# A minibinder against a PadR-family regulator

The surface covered by the binder ran across two helices of the target and onto neighboring strands and an arginine-bearing loop. It offered aromatic rings, exposed backbone and charges of both signs. The target was a PadR-family DNA-binding transcriptional regulator from Haloferacales, possibly a single domain of it, and the binder was a helical protein of 94 residues. All structures and binding effects described here came from computation rather than experiment.

Target sequence: MFELTGFQRDLLYVIAGSDQPSGQEIKERIGKDVGEVNHGRLYPNLDALVEEGLVEKGQQDRRTNYYKISEEGWQAIERRREWEDQYVSLGE

Starting binder: SEFRRLAREFLREYDEFQNSDDPRVIQRFVRRFRKFAYYIINNGFYEDDDDDEDYLSLSEIREGLDYIRENDDDYNYEYLFYAGDVMVEIIKRQ

Computed backbone of the complex, before any changes:
Amino acid sequence: MFELTGFQRDLLYVIAGSDQPSGQEIKERIGKDVGEVNHGRLYPNLDALVEEGLVEKGQQDRRTNYYKISEEGWQAIERRREWEDQYVSLGE
Amino acid sequence: SEFRRLAREFLREYDEFQNSDDPRVIQRFVRRFRKFAYYIINNGFYEDDDDDEDYLSLSEIREGLDYIRENDDDYNYEYLFYAGDVMVEIIKRQ
């Protein structure tokens, strides 16, 4: 998690909060928050998350992937959230 | 014209790629995409007029070419289909 780029981390959260999204669905969702994302930036970073074992990739059909957070990916998010809680209190 | 010849060759291989997962079909598509992309880039299509969509398409073609060069045989197929569709749009506009 902490070794990921900020963009890769954002992608991981979007995938975790979605129901097996395609690459196009991920692009649309993340683009609303961080601005327009080129396909040439998106897909290599999705592939990197798969290579790291944080995301699993499958096929919806011949033209469309789906992405799913792995167990290791979920644990990475949990560790990040716990680390964030050390510095930021919601009750203030 | 050379553009029309390369376009026909590309479209034929892209049609086969849409219907087959055979690695040999995929590699033929990648080779035709690469050849046609180089032709488009080298002939200056990115300096057409005020229509920004042509510039965006050329940017997407350059990114697709870079991706193919960096990933010899482990391609994200969703991306390959997007790149192919961008090429089809370029062909339609010529």

Binder helix 4 presented Glu78, Tyr79, Phe81, Tyr82 and Asp85 to the target, flanked by Asn76 in the preceding loop, Glu63 and Tyr67 on helix 3, and Gln18 on helix 1. Each candidate was made from, and compared with, the reference: the best design so far, initially the starting binder.

## Helix 4 and its flanking contacts

Candidate 1, Glu78Arg + Phe81Tyr, was a far poorer predicted binder. Binder Glu78 had hydrogen-bonded to target Tyr43 and to the backbone of target Gly23, Gln24 and Asn65, while binder Phe81 rested against target Arg63. The model found no reliable placement for the variant, plausibly because arginine cannot replace a carboxylate as a hydrogen-bond acceptor.

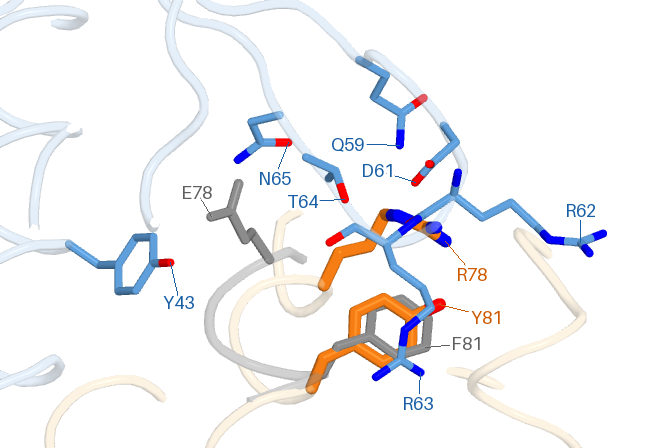
Glu78Arg + Phe81Tyr overlaid on the reference pose near target Tyr43, Arg63 and Asn65, with old side chains gray, new ones orange and target residues blue. Dashes in these pictures mark polar contacts in a single prediction; some don't hold up in repeat predictions, and the text doesn't count them.

Candidate 2, Glu63Phe + Glu78Asp, was predicted to bind much worse. Binder Glu63 had hydrogen-bonded to target Asn38 and the backbone of target Gly40, which a phenyl ring cannot do. The new contacts were uncertain, but Asp78, although still acidic, may have been too short to reach the target backbone.

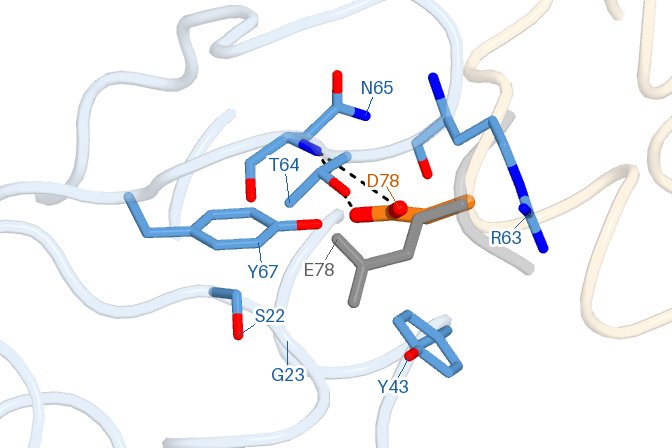
Glu78Asp beside target Gly23, Tyr43 and Asn65.

With Glu60Asn + Tyr82Lys + Asp85Gly in candidate 3, predicted binding was far weaker, and no dependable complex emerged. Binder Tyr82 had lain against target His39, which binder Glu60 only grazed, and binder Asp85 had formed a salt bridge with target Arg63. Glycine removed that acid and may also have loosened helix 4.

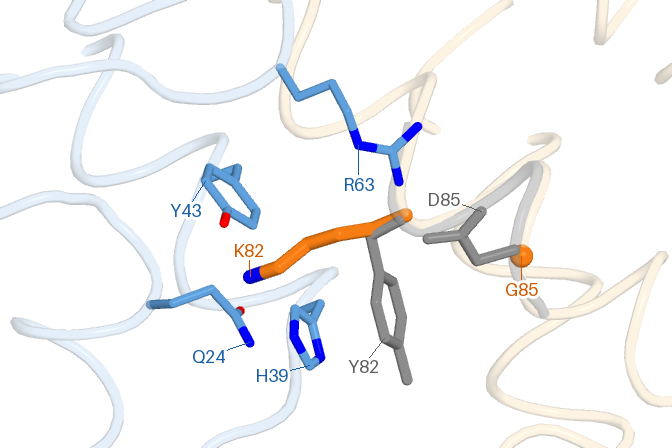
Tyr82Lys + Asp85Gly overlaid on the reference pose near target His39 and Arg63.

Candidate 4, Gln18Asn + Tyr67Asp + Asn76Gly, was much less likely to bind, by the model, and its pose was unresolved. Binder Gln18 had hydrogen-bonded to target Arg62 and Arg63, binder Tyr67 to target Asp47, and binder Asn76 to target Asp47, Asn65 and Tyr67. Removing the Asn76 amide while placing an acid near target Asp47 probably disrupted this network.

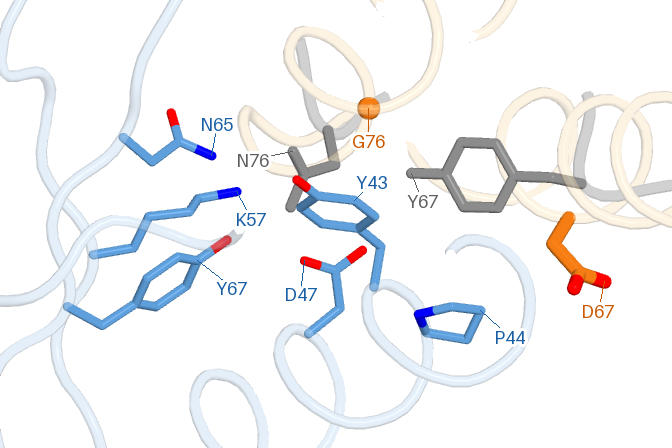
Tyr67Asp + Asn76Gly overlaid on the reference pose near target Asp47, Asn65 and Tyr67.

Glu63Leu + Glu78Arg, candidate 5, was predicted to be strongly deleterious. Leucine could not keep binder Glu63's hydrogen bond to target Asn38. Arginine put a positive charge where Glu78 had met target Gly23 and Gln24 at the start of a helix, a setting that generally favors anions. Without a trustworthy pose, both explanations remained inferences.

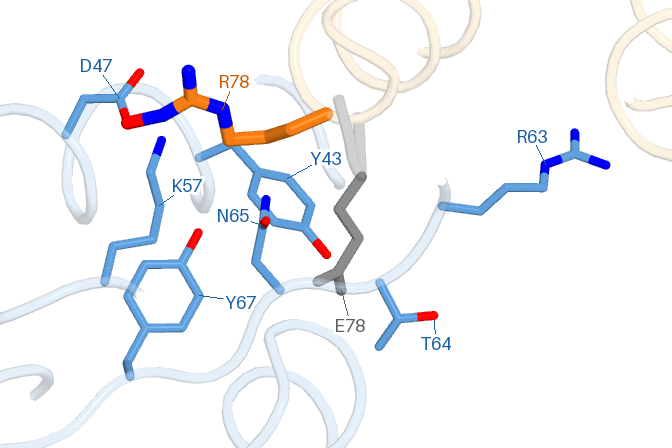
Glu78Arg with target Tyr43, Thr64 and Asn65.

## The patch around target His39, Tyr43 and Pro44

Candidate 6, Gln18Asn + Glu60Arg + Tyr79His, was predicted to bind far worse and could not be placed with confidence. Binder Tyr79 had nestled against target His39, Gly40 and Tyr43, a patch that the smaller, more polar histidine may have covered poorly. The shorter amide at binder position 18 and the reversed charge at 60 could also have contributed.

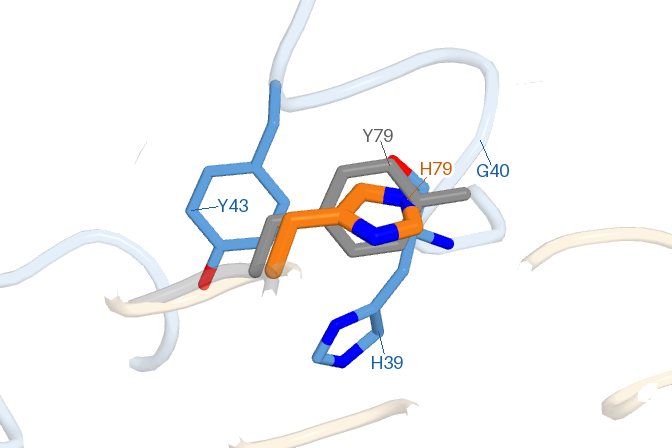
Tyr79His with target His39, Gly40 and Tyr43.

Tyr67Leu + Tyr79Val made candidate 7 a much poorer predicted binder, with no settled binding mode. Binder Tyr67 had leaned on target Pro44 while hydrogen-bonding to target Asp47, and binder Tyr79 had covered the adjacent patch. Both replacements were hydrophobic, suggesting that hydrophobicity alone could not stand in for this pair of tyrosines.

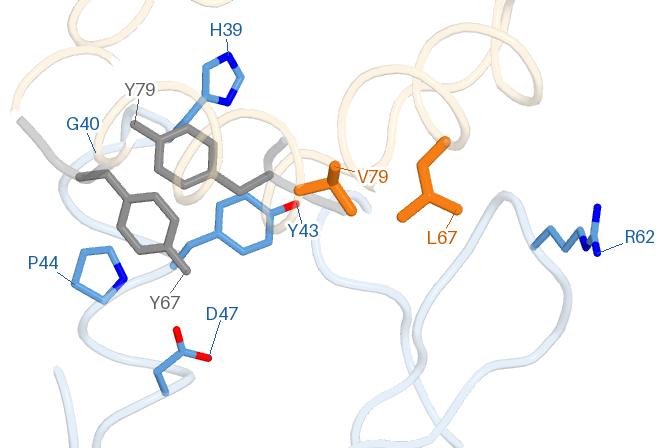
Tyr67Leu + Tyr79Val with target Tyr43, Pro44 and Asp47.

For candidate 8, Glu78Leu + Tyr82Phe, predicted binding was much weaker and the pose doubtful. Phenylalanine retained the ring that had met target His39, whereas leucine could form none of binder Glu78's side-chain hydrogen bonds. On chemical grounds, the lost carboxylate was the likelier cause.

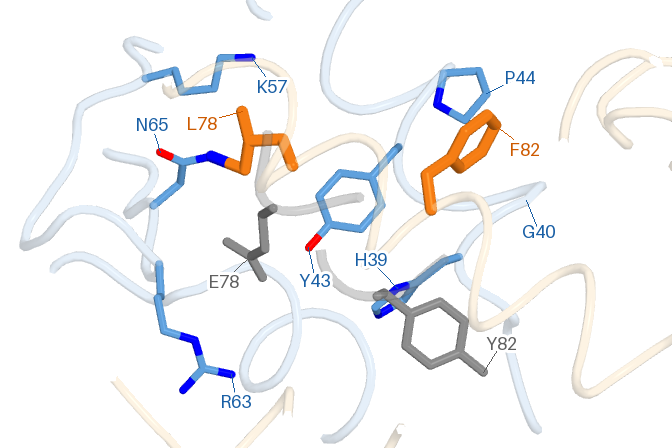
Glu78Leu + Tyr82Phe with target His39, Tyr43 and Asn65.

Candidate 9, Tyr79His + Phe81Gln + Asp85Gln, was far less likely to bind, by the model, which left its contacts undefined. Binder Phe81 and Asp85 had held target Arg63 with an aromatic face and a negative charge. Glutamine offered neither, which may have compounded the smaller ring at position 79.

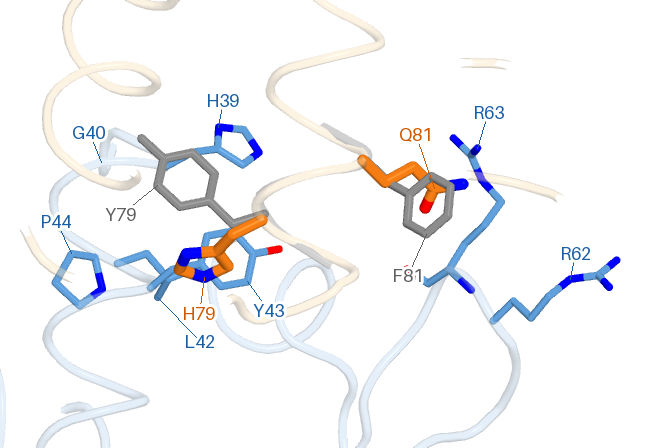
Tyr79His + Phe81Gln overlaid on the reference pose near target His39, Tyr43 and Arg63.

Glu60Tyr + Tyr67Asn, in candidate 10, was predicted to be highly deleterious and gave no credible complex. Binder Glu60 had only brushed target His39, so its old contact explained little. Asn67 may have fallen short of target Pro44 and Asp47, or the bulky Tyr60 may have crowded the interface edge.

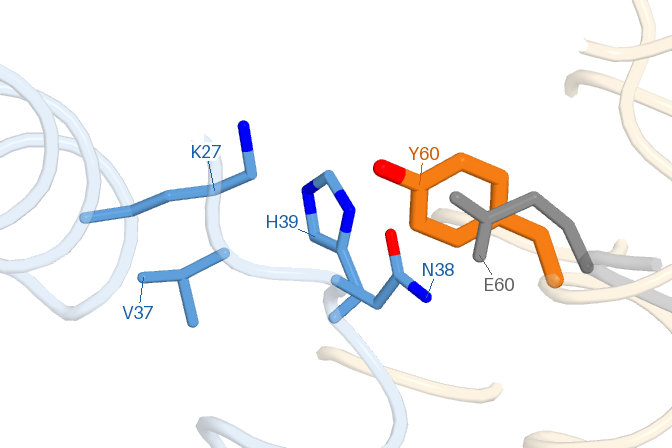
Glu60Tyr overlaid on the reference pose near target Asn38 and His39.

Candidate 11, Tyr77Leu + Tyr79His, was a far poorer predicted binder, of uncertain orientation. Binder Tyr77 had made only glancing contact with target Gln59. Suspicion therefore fell mainly on the loss of binder Tyr79's fit against target His39, Gly40 and Tyr43, although the mutations were not separated.

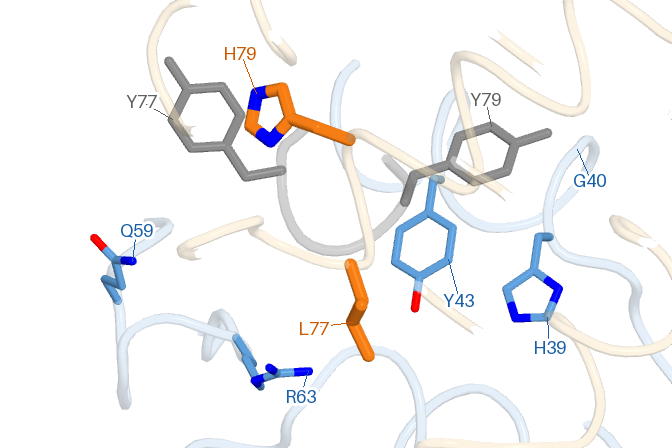
Tyr77Leu + Tyr79His with target His39, Tyr43 and Gln59.

With Tyr14Ser + Tyr79Lys, candidate 12 was predicted to bind much worse and had no reliable pose. Binder Tyr14, on helix 1, had scarcely reached target Arg63. The larger cost probably came from putting a flexible, charged lysine where a flat ring had met target Gly40 and Tyr43.

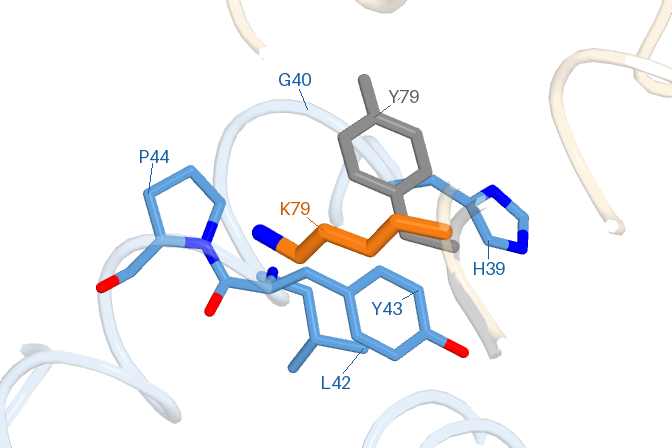
Tyr79Lys overlaid on the reference pose near target His39, Gly40 and Tyr43.

Candidate 13 carried Glu78Asp + Tyr79Phe, and its predicted binding was far weaker, with no well-defined interface. The binder lost just a methylene and a hydroxyl. That suggested a need for exact reach toward the backbone of target Gly23 and Asn65, for a complete tyrosine beside target Tyr43, or both.

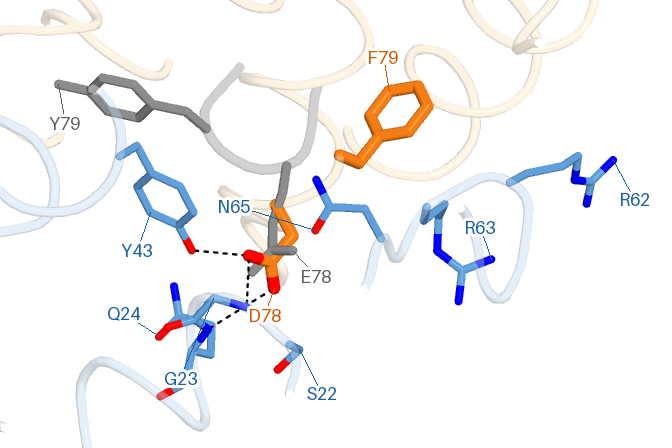
Glu78Asp + Tyr79Phe with target Gly23, Gln24, Tyr43 and Asn65.

Tyr79Phe + Phe81Glu + Tyr82Leu left candidate 14 much less likely to bind, by the model, and its placement unclear. Besides the Tyr79 hydroxyl, the binder lost the rings that had touched target Arg63 and His39. Any attraction between the new glutamate and that arginine was apparently too little to compensate.

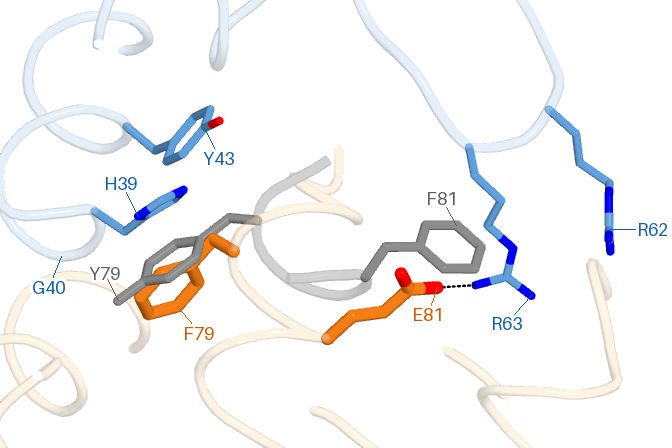
Tyr79Phe + Phe81Glu with target His39, Tyr43 and Arg63.

In candidate 15, Asn76Ala + Glu78Phe was predicted to be severely deleterious, and no convincing pose was found. Both original binder residues had sat against target Tyr43 while hydrogen-bonding to target Asn65 and other nearby groups. Nonpolar replacements presumably left those groups without partners. The starting binder remained the reference.

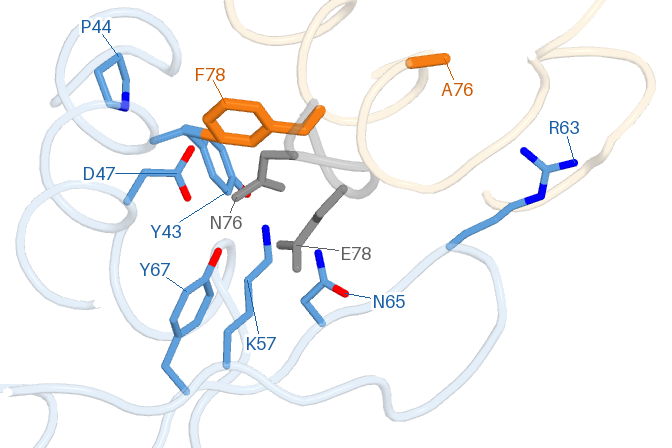
Asn76Ala + Glu78Phe with target Tyr43, Asp47 and Asn65.

## The arginine loop and the interface rim

Candidate 16, Gln18Glu + Glu63Asp + Tyr82Phe, was a better predicted binder. Binder Glu18 kept the backbone hydrogen bond with target Arg62 and turned the hydrogen bond with target Arg63 into a salt bridge. Binder Asp63 gave up the hydrogen bonds to target Asn38 and Gly40 but still rested on Gly40. Binder Phe82 stayed against target His39, and binder Glu78 gained close contact with target Asn65. The new charge pair plausibly helped, though no variant isolated it. All three mutations entered the reference.

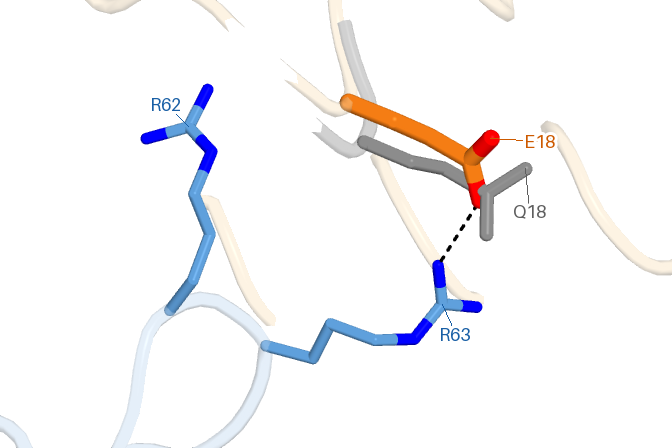
Gln18Glu with target Arg62 and Arg63.

With Asn71Arg + Tyr77Val in candidate 17, predicted binding was stronger. Binder loop residue Asn71 had made no lasting target contact, whereas Arg71 formed a salt bridge with target Asp47. Binder Val77, like the tyrosine before it, only skimmed target Gln59 and Arg62. Elsewhere, a salt bridge between binder Asp21 and target Arg62 disappeared, a loss the new pairing may have outweighed. This candidate became the reference.

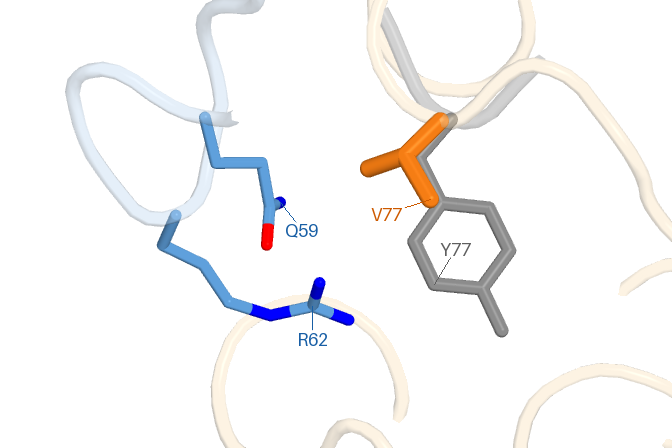
Tyr77Val with target Gln59 and Arg62.

Candidate 18, Glu60Arg + Val77Asn + Phe81His, was predicted to bind far worse and lacked a dependable pose. Binder Glu60 and Val77 had been marginal contacts, but Phe81 had lain against target Arg62 and Arg63. Histidine may have offered those arginines a poorer aromatic face, though the other mutations could have shared the blame. None was kept.

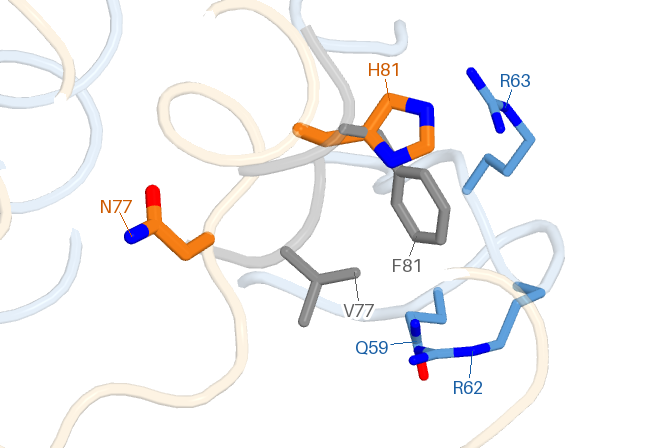
Val77Asn + Phe81His overlaid on the reference pose near target Gln59, Arg62 and Arg63.

Candidate 19, Asn19Arg + Phe36Val, was more likely to bind, by the model. Neither binder position had touched the target consistently. Afterward, Arg19 on helix 1 merely grazed target Arg62, and Val36 on helix 2 still made no steady contact. The contacts did not explain the gain. Both mutations were kept.

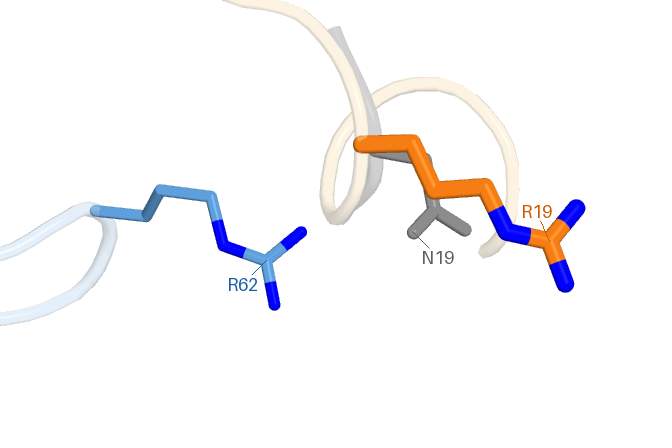
Asn19Arg with target Arg62.

## The whole interface

Candidate 19 was the best design overall and a far better predicted binder than the start. It carried Gln18Glu + Asn19Arg + Phe36Val + Glu63Asp + Asn71Arg + Tyr77Val + Tyr82Phe.

Final binder: SEFRRLAREFLREYDEFERSDDPRVIQRFVRRFRKVAYYIINNGFYEDDDDDEDYLSLSEIRDGLDYIRERDDDYNVEYLFFAGDVMVEIIKRQ

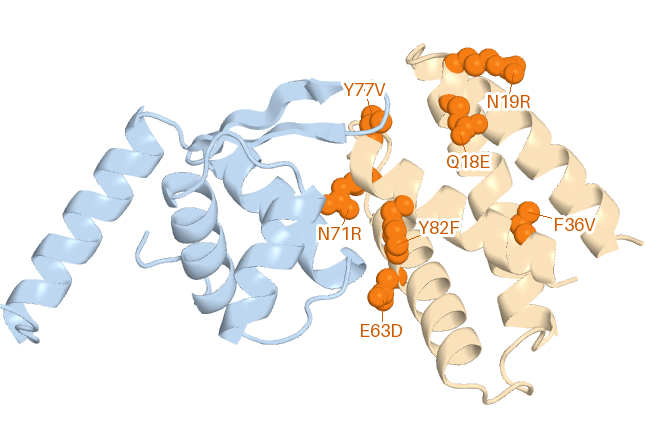
The final complex, with the target pale blue, the binder pale orange and side chains that differ from the start as orange spheres.

Because mutations always came in groups, preferences at single positions were inferences. At the center, the predictions favored keeping binder Asn76, Glu78 and Tyr79 around target Tyr43. These supplied an amide for target Asp47, Asn65 and Tyr67, a full-length glutamate for the backbone of target Gly23 and Asn65, and a tyrosine ring against target His39 and Tyr43.

Around that center, the predictions favored complementary charges and aromatic rings. Target Arg63 paired with acids at binder positions 18 and 85, with binder Phe81 lying against the arginine loop. Target Asp47 paired with binder Arg71 and Tyr67, and target His39 took a ring at binder position 82, where the hydroxyl was dispensable. Smaller residues were tolerated at binder positions 63 (aspartate) and 77 (valine). The predictions argued against shortening Glu78 or changing its charge, replacing Tyr79, stripping the Asn76 amide or Asp85 acid, and exchanging the rings at 67, 81 and 82 for smaller, aliphatic or charged side chains.